Student: What should a small protein place against a tyrosine that sits on a helix, with a proline just before it in a loop and the edge of a strand close by? That is the site on this target, a bacterial DUF1499 domain-containing protein. Here are the two chains, each numbered from its first residue.
Target sequence: MSDWRQRVRDGLTRNMAVTSPSAEDPGLRGRTYAIPYEQVWRAARRLADGGLRGWRLVDADDYDGLIRAEARSGLLRRVDEIVIRITLDANAQTRVDARSSSRGGRGDLGSNARRLRSFFAALDQELGVPPGAEPPRLPVPPAPAKPPATARSDAGH
Starting binder: MKLKIIIKLKWQSNIDDGVIYLNLKHLFKVILRKVEKKYGKENVLKASFEIDYDKKIFTATIELK

In silico complex, binder last:
């Protein structure tokens, strides 16, 4: 359980939010999905590219798993920066982390954290994952009983 | 001068083998792109990967000139 006094102090002094697997707020722990990377990537990119109100896609690099976007802050004068990173973790699951930041001498009143929580809720919904539950395995076309143990790519010319 | 890059990953999750395959195939593409960017695509002689679903081991092998 997080200390509400710390949350008030952070809202008055911090101008960013970042996910961490160990974050006290469950909404800011990021996500680990048992879902193919490509599906997670497409969903996250769609949300950043106009699927979420006020967001604008700046850049997407599928090889590095990075999406950069901008979103309007509640202050009307400021555009906040969002970076979403989609990677494979050590268990071959799809990990999504994000950071949202704004510039200013005073805190963001928790707006960056709220934005990240809304993004992850929307991503869960887009991927068909119940909130706060272990993600179900999403149906992909039925795989063979055992996919090929070996696949080769000849990368030469 | 020949160089062989071998990358292994051992996973422990019990997710569907189809999801494992698609994700590790994606990982292989990322690995290969990074190697090609660093060493030059023309210097990559062979690239392959193997998945052992019983031992839960992924092995990528890339041979360079």
């Amino acid at each position: 359980m997080s200390d509400w006094r710390q949350r008030v102090r952070d809202g008055l002094t911090r101008n960013m939010a970042v996910t961490s697997p160990s974050a006290e707020d469950p909404g800011l722990r990021g996500r680990t999905y048992a879902i193919p990377y490509e599906q997670v990537w497409r969903a996250a990119r769609r949300l950043a590219d106009g699927g979420l109100r006020g967001w604008r896609l700046v850049d997407a690099d599928d090889y590095d798993g990075l999406i950069r976007a901008e979103a309007r802050s509640g202050l009307l004068r400021r555009v906040d920066e969002i970076v979403i990173r989609i990677t494979l973790d050590a268990n071959a699951q799809t990990r999504v982390d994000a950071r949202s930041s704004s510039r200013g001498g005073r805190g963001d009143l928790g707006s960056n954290a709220r934005r990240l929580r809304s993004f992850f809720a929307a991503l869960d919904q887009e991927l068909g994952v119940p909130p706060g539950a272990e993600p179900p395995r999403l149906p992909v076309p039925p795989a063979p009983a055992k996919p090929p143990a070996t696949a080769r790519s000849d990368a030469g010319h | 001068m020949k160089l062989k890059i071998i990358i292994k990953l051992k996973w422990q999750s019990n997710i569907d083998d189809g999801v494992i395959y698609l994700n590790l195939k994606h990982l292989f593409k990322v690995i290969l792109r990074k190697v090609e960017k660093k060493y030059g695509k023309e210097n990559v002689l062979k690239a392959s990967f193997e998945i052992d679903y019983d031992k839960k081991i992924f092995t990528a092998t890339i041979e360079l000139k």

Tutor: That tyrosine is the target's Y37, and the proline is P36. The strand runs from L88 to T94, broken by a short loop at A90 and N91. The starting binder lays its first helix here: N23 sits against P36 and L88, and its side chain hydrogen-bonds to the backbone of Y37 and A92. Elsewhere, binder strand 2 pairs with the target around A149 to S153. Both the structures and the binding effects are computed, not measured, so however plausible they look, they remain predictions.

Student: The first design is Y21F/N23Q, both on helix 1. In the parent, the binder's Y21 rests on the target's P147, and N23 makes the contacts you just described. How does the design compare with the parent in its binding?

Tutor: It is predicted to bind far worse, so the parent stays. F21 has no lasting contact. Q23 keeps both backbone hydrogen bonds and adds one to the target's T94, but the pose shifts and the binder's V19 leaves I35. Glutamine's extra length may fit poorly, though the pair cannot say which mutation does the harm.

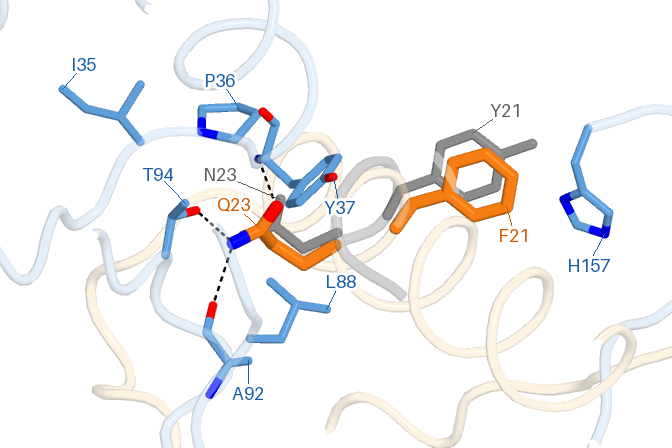
Close-up of Y21F/N23Q, with the old side chains in gray, the new ones in orange and the target's I35, P36, Y37, L88, A92, T94 and H157 in blue. Each close-up shows one of several predicted models, with close polar atoms joined by dashes; only those that persist from model to model count as bonds in the text.

Student: Next is I20E, also on helix 1. The parent's I20 only grazes the target's N91 and A92. Does the mutation leave affinity intact?

Tutor: No, the predicted affinity drops sharply, and the parent is kept. E20 finds no stable partner, and the binder moves on the target. A likely reason is that a charged side chain gains nothing beside the nonpolar A92.

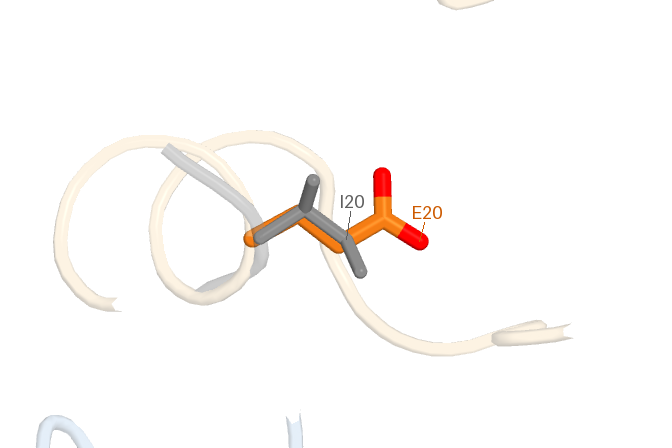
Close-up of I20E, where no target residue is close enough to be drawn.

Student: Tell me what L27Y does to affinity. In the parent, this helix 1 leucine makes only slight contact with the target's L88.

Tutor: It leaves it about unchanged, by the prediction, and the parent is not replaced. Y27 rests more firmly on L88, while the pose shifts. The larger ring probably adds some contact, but not enough to matter overall.

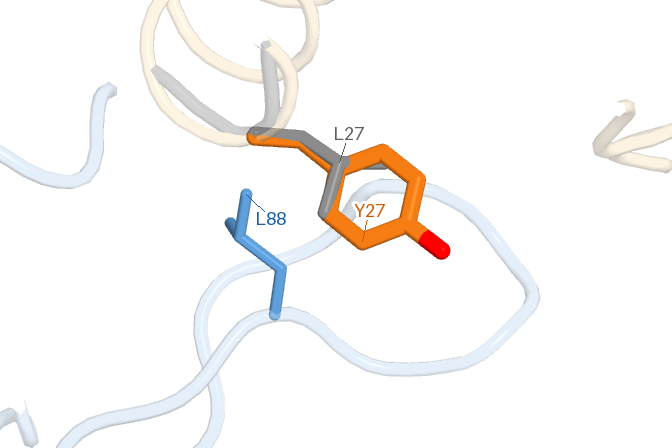
Close-up of L27Y with the target's L88.

Student: What is the likely effect of H26Y? The parent's H26, on helix 1, lies against the target's Y37 and L88.

Tutor: Likely a loss in binding, so the parent stands. Yet Y26 still covers Y37 and L88, and it gains hydrogen bonds to Y37 and to the backbone of D62. The contacts don't explain the loss; more hydrogen bonds need not mean a better predicted binder.

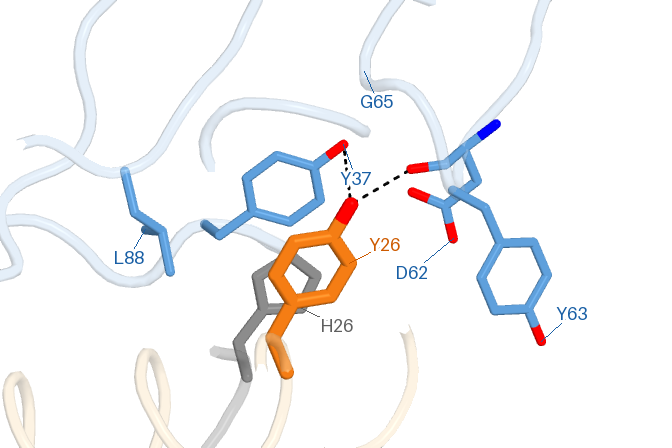
Close-up of H26Y with the target's Y37, D62, Y63, G65 and L88.

Student: Now I51F, on binder strand 2. The parent's I51 pairs backbone to backbone with the target's A149. Does the design bind better or worse than the parent?

Tutor: Worse, according to the model, and the parent carries on. F51 loses the pairing with A149, and the pose shifts. The bulkier ring may be hard to fit where the two strands meet.

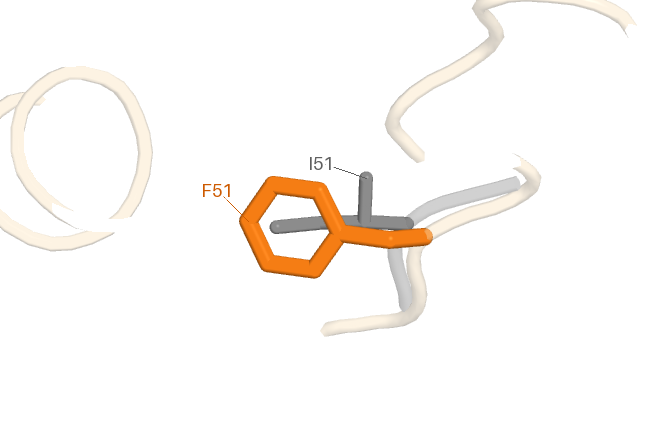
Close-up of I51F, where no target residue is close enough to be drawn.

Student: Back to the helix with N23T alone. The parent's N23 touches P36 and L88 and holds the backbone of Y37 and A92, all on the target. Is affinity intact with threonine there?

Tutor: No, a large drop is predicted, and the parent remains. The model cannot place T23 reliably, so its contacts are unknown. Threonine is shorter and has no amide, so it probably cannot replace both of asparagine's hydrogen bonds.

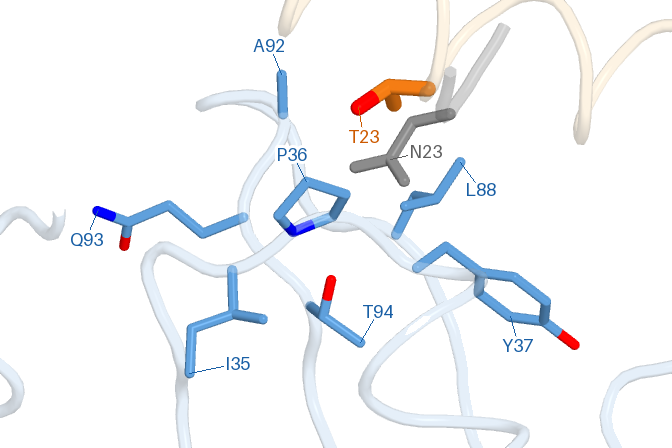
Close-up of N23T with the target's I35, P36, Y37, L88, A92, Q93 and T94.

Student: The next design is S13P/N23D. The loop residue S13 uses its side chain to hydrogen-bond the backbone of the target's N91, and N23 has its usual contacts. What does this pair do to affinity?

Tutor: It lowers it a great deal, in the prediction, and the parent is kept. Neither new residue is placed reliably. Proline's side chain cannot form hydrogen bonds, and aspartate swaps the amide for a negative charge. Either could hurt, and the pair doesn't separate them.

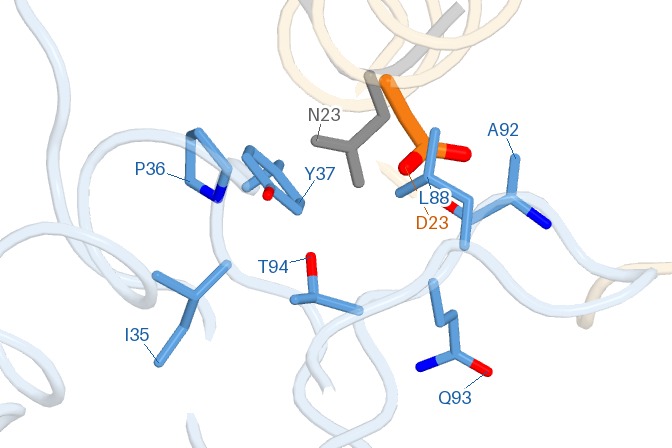
Close-up of N23D, from the design S13P/N23D, with the target's I35, P36, Y37, L88, A92, Q93 and T94.

Student: What is the likely effect of L24E? The parent's L24, on helix 1, sits against the target's A92.

Tutor: Likely a large loss in binding, and the parent stays. E24 keeps no lasting contact. As the pose shifts, the binder's L22 gains A34 and I35, but I15 loses Q93 and V19 loses I35 and P36. The simplest inference is that a charge is a poor replacement for a greasy side chain against A92.

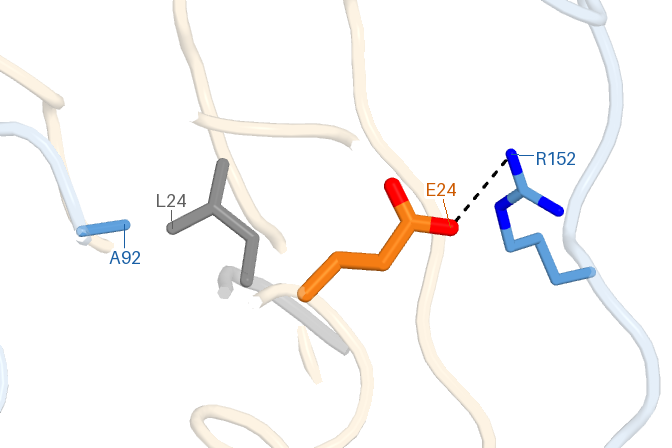
Close-up of L24E with the target's A92 and R152.

Student: Then N14Q/K34Y. The parent's N14, in the loop before the helix, hydrogen-bonds through its backbone to the target's R137. K34, near the helix end, has no stable contact. How does the design compare?

Tutor: It is expected to bind worse than the parent, which is retained. The pose shifts, the link to R137 goes, and neither Q14 nor Y34 gains a partner. Losing that link may contribute, but the two mutations can't be told apart.

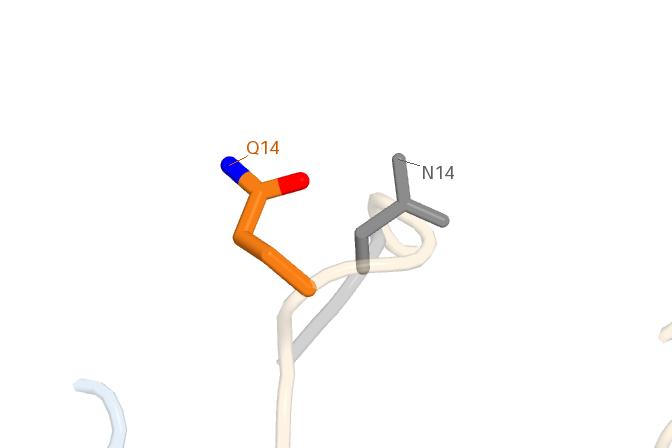
Close-up of N14Q, from the design N14Q/K34Y, where no target residue is close enough to be drawn.

Student: N14S/H26Y changes the same loop position along with the helix histidine. N14 starts with its backbone bond to R137, and H26 with its contacts to Y37 and L88. Does affinity hold?

Tutor: No, it drops in the prediction, and the parent is unchanged. S14 has no stable contact. Y26 again bonds to Y37 and lies on it and L88, this time without D62. H26Y alone is already predicted to be worse, so it may account for the loss; what N14S adds is unclear.

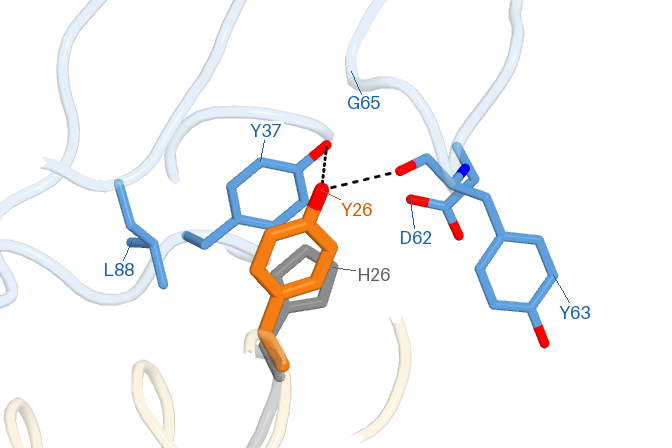
Close-up of H26Y, from the design N14S/H26Y, with the target's Y37, D62, Y63, G65 and L88.

Student: Tell me what N23Q/A47T does. N23 has its familiar contacts, and A47, on binder strand 2, pairs backbone to backbone with the target's S153.

Tutor: It lowers predicted affinity by a wide margin, and the parent stays. Q23 bonds to the backbone of I35, Y37 and A92 and also to T94, while T47 only brushes R152, S153 and A155. Both designs with Q23 do badly despite its many bonds, which fits a side chain that is too long, though each has a second mutation.

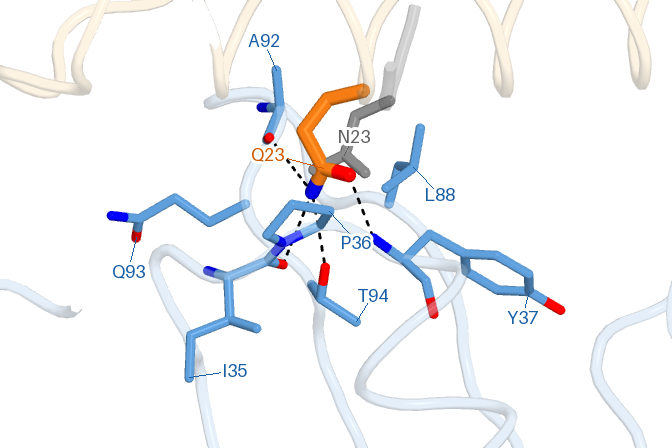
Close-up of N23Q, from the design N23Q/A47T, with the target's I35, P36, Y37, L88, A92, Q93 and T94.

Student: What is the likely effect of I15S? The parent's I15, in the loop leading into helix 1, rests on the target's A34 and Q93.

Tutor: Likely a gain in binding, so I15S becomes the parent. S15 itself only grazes Q93. But the pose shifts, and other binder residues gain contacts: K10 with A90, V19 with A34 and I20 with A92. Perhaps the smaller side chain lets its neighbors sit closer.

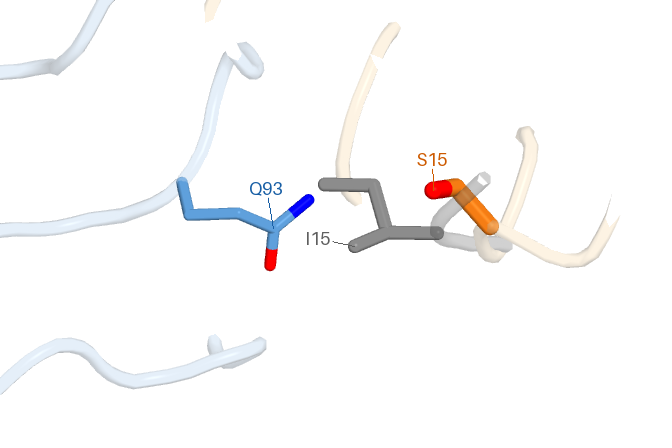
Close-up of I15S with the target's Q93.

Student: On that new parent comes K34W/S48Q. K34 has no stable target contact, and S48, on strand 2, only skims the target's S153. Better or worse than the parent?

Tutor: Worse, by the prediction, so I15S remains the parent. Neither W34 nor Q48 holds on to the target. The pose shifts and the binder's Y53 gains P147, which evidently doesn't compensate. The contacts give no clear reason.

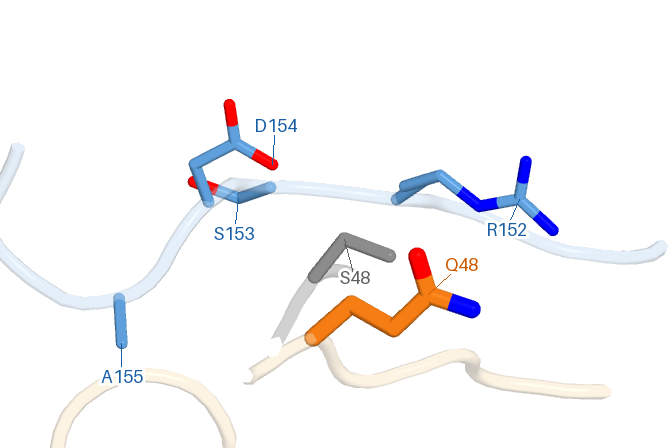
Close-up of S48Q, from the design K34W/S48Q, with the target's R152, S153, D154 and A155.

Student: I7F is on binder strand 1, where I7 has no stable contact with the target. Does it leave affinity intact?

Tutor: No, the predicted affinity drops, and the parent stays. F7 makes no stable contact either, though the pose shifts. The target contacts don't explain it; the larger ring may disturb the binder's own packing.

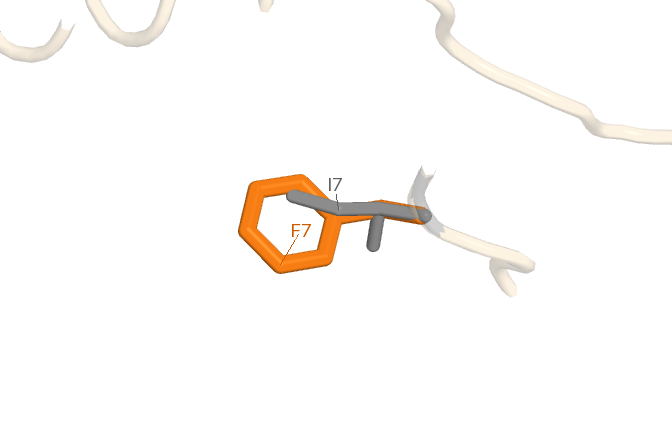
Close-up of I7F, where no target residue is close enough to be drawn.

Student: Tell me what R33Y/E50D does to affinity. R33, late in helix 1, lies against the target's Y63, and E50, on strand 2, lightly touches A151 and R152.

Tutor: It raises it, in the prediction, and this design becomes the parent, with I15S kept. Y33 still covers Y63, now ring against ring in chemical type, while D50 has no stable contact. An aromatic partner for Y63 is a plausible source of the gain, but the pair doesn't isolate it.

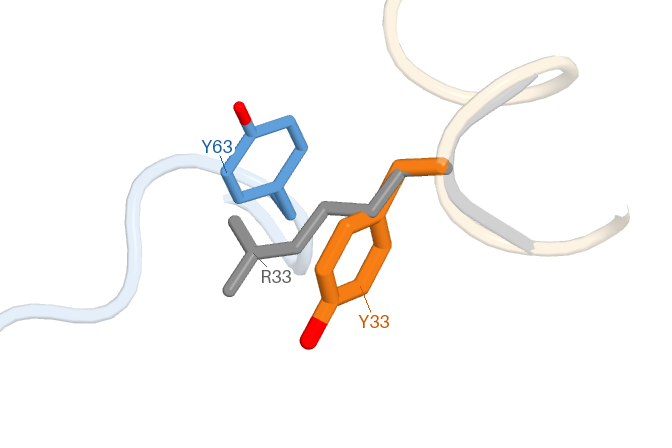
Close-up of R33Y, from the design R33Y/E50D, with the target's Y63.

Student: And K10R/Y33R? K10, in the loop before the helix, pairs backbone to backbone with the target's A90 and also rests on it. Y33 lies on Y63.

Tutor: Likely a loss in binding, so the parent holds. R10 keeps the backbone pairing but no longer rests on A90. R33 touches Y63 and forms a salt bridge with D61, and N14 regains its backbone bond to R137. Those gains don't rescue the design; losing the aromatic side chain may matter, though K10R could share the blame.

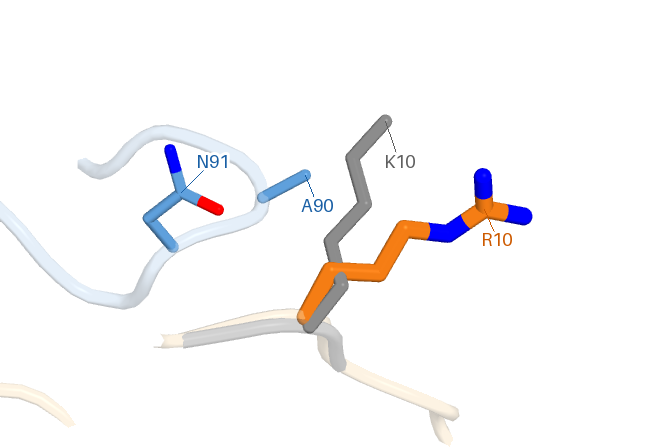
Close-up of K10R, from the design K10R/Y33R, with the target's A90 and N91.

Student: So which design comes out on top?

Tutor: The one carrying I15S/R33Y/E50D, predicted to bind far better than the starting binder.
Final binder: MKLKIIIKLKWQSNSDDGVIYLNLKHLFKVILYKVEKKYGKENVLKASFDIDYDKKIFTATIELK

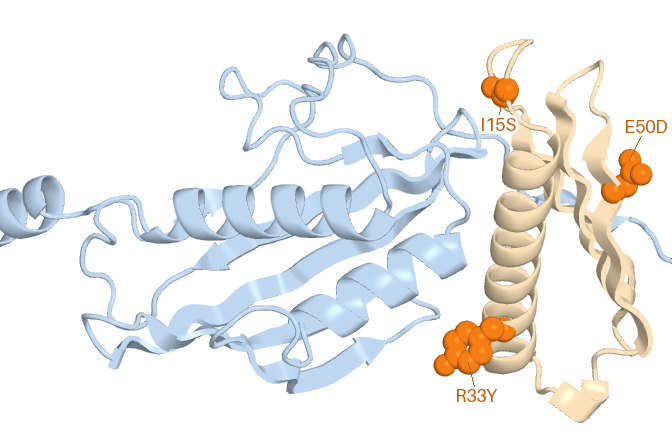
The whole final complex, with the target in pale blue, the binder in pale orange and the side chains that differ from the start shown as orange spheres.

Student: What does this target want from a binder, then?

Tutor: The predictions favor a helix whose center is N23. It reaches the backbone of Y37 and A92, and every replacement tried there does far worse: threonine alone, glutamine and aspartate alongside other mutations. Around it, they favor greasy side chains: I20 and L24 against A92, V19 and L22 around P36. Glutamate at 20 or 24 is costly, so keep charge out of that patch. H26 suits Y37 better than tyrosine does, even though tyrosine forms more hydrogen bonds.

At the end of the helix, the designs favor an aromatic residue at 33 against Y63, with the caution that this position only changes in pairs. In the loop, a small serine at 15 is favored over isoleucine, and K10 over A90 is worth keeping, though arginine there is tried only alongside Y33R. On strand 2, avoid phenylalanine at 51. Above all, don't count contacts: several designs gain hydrogen bonds or a salt bridge and are still predicted to bind worse.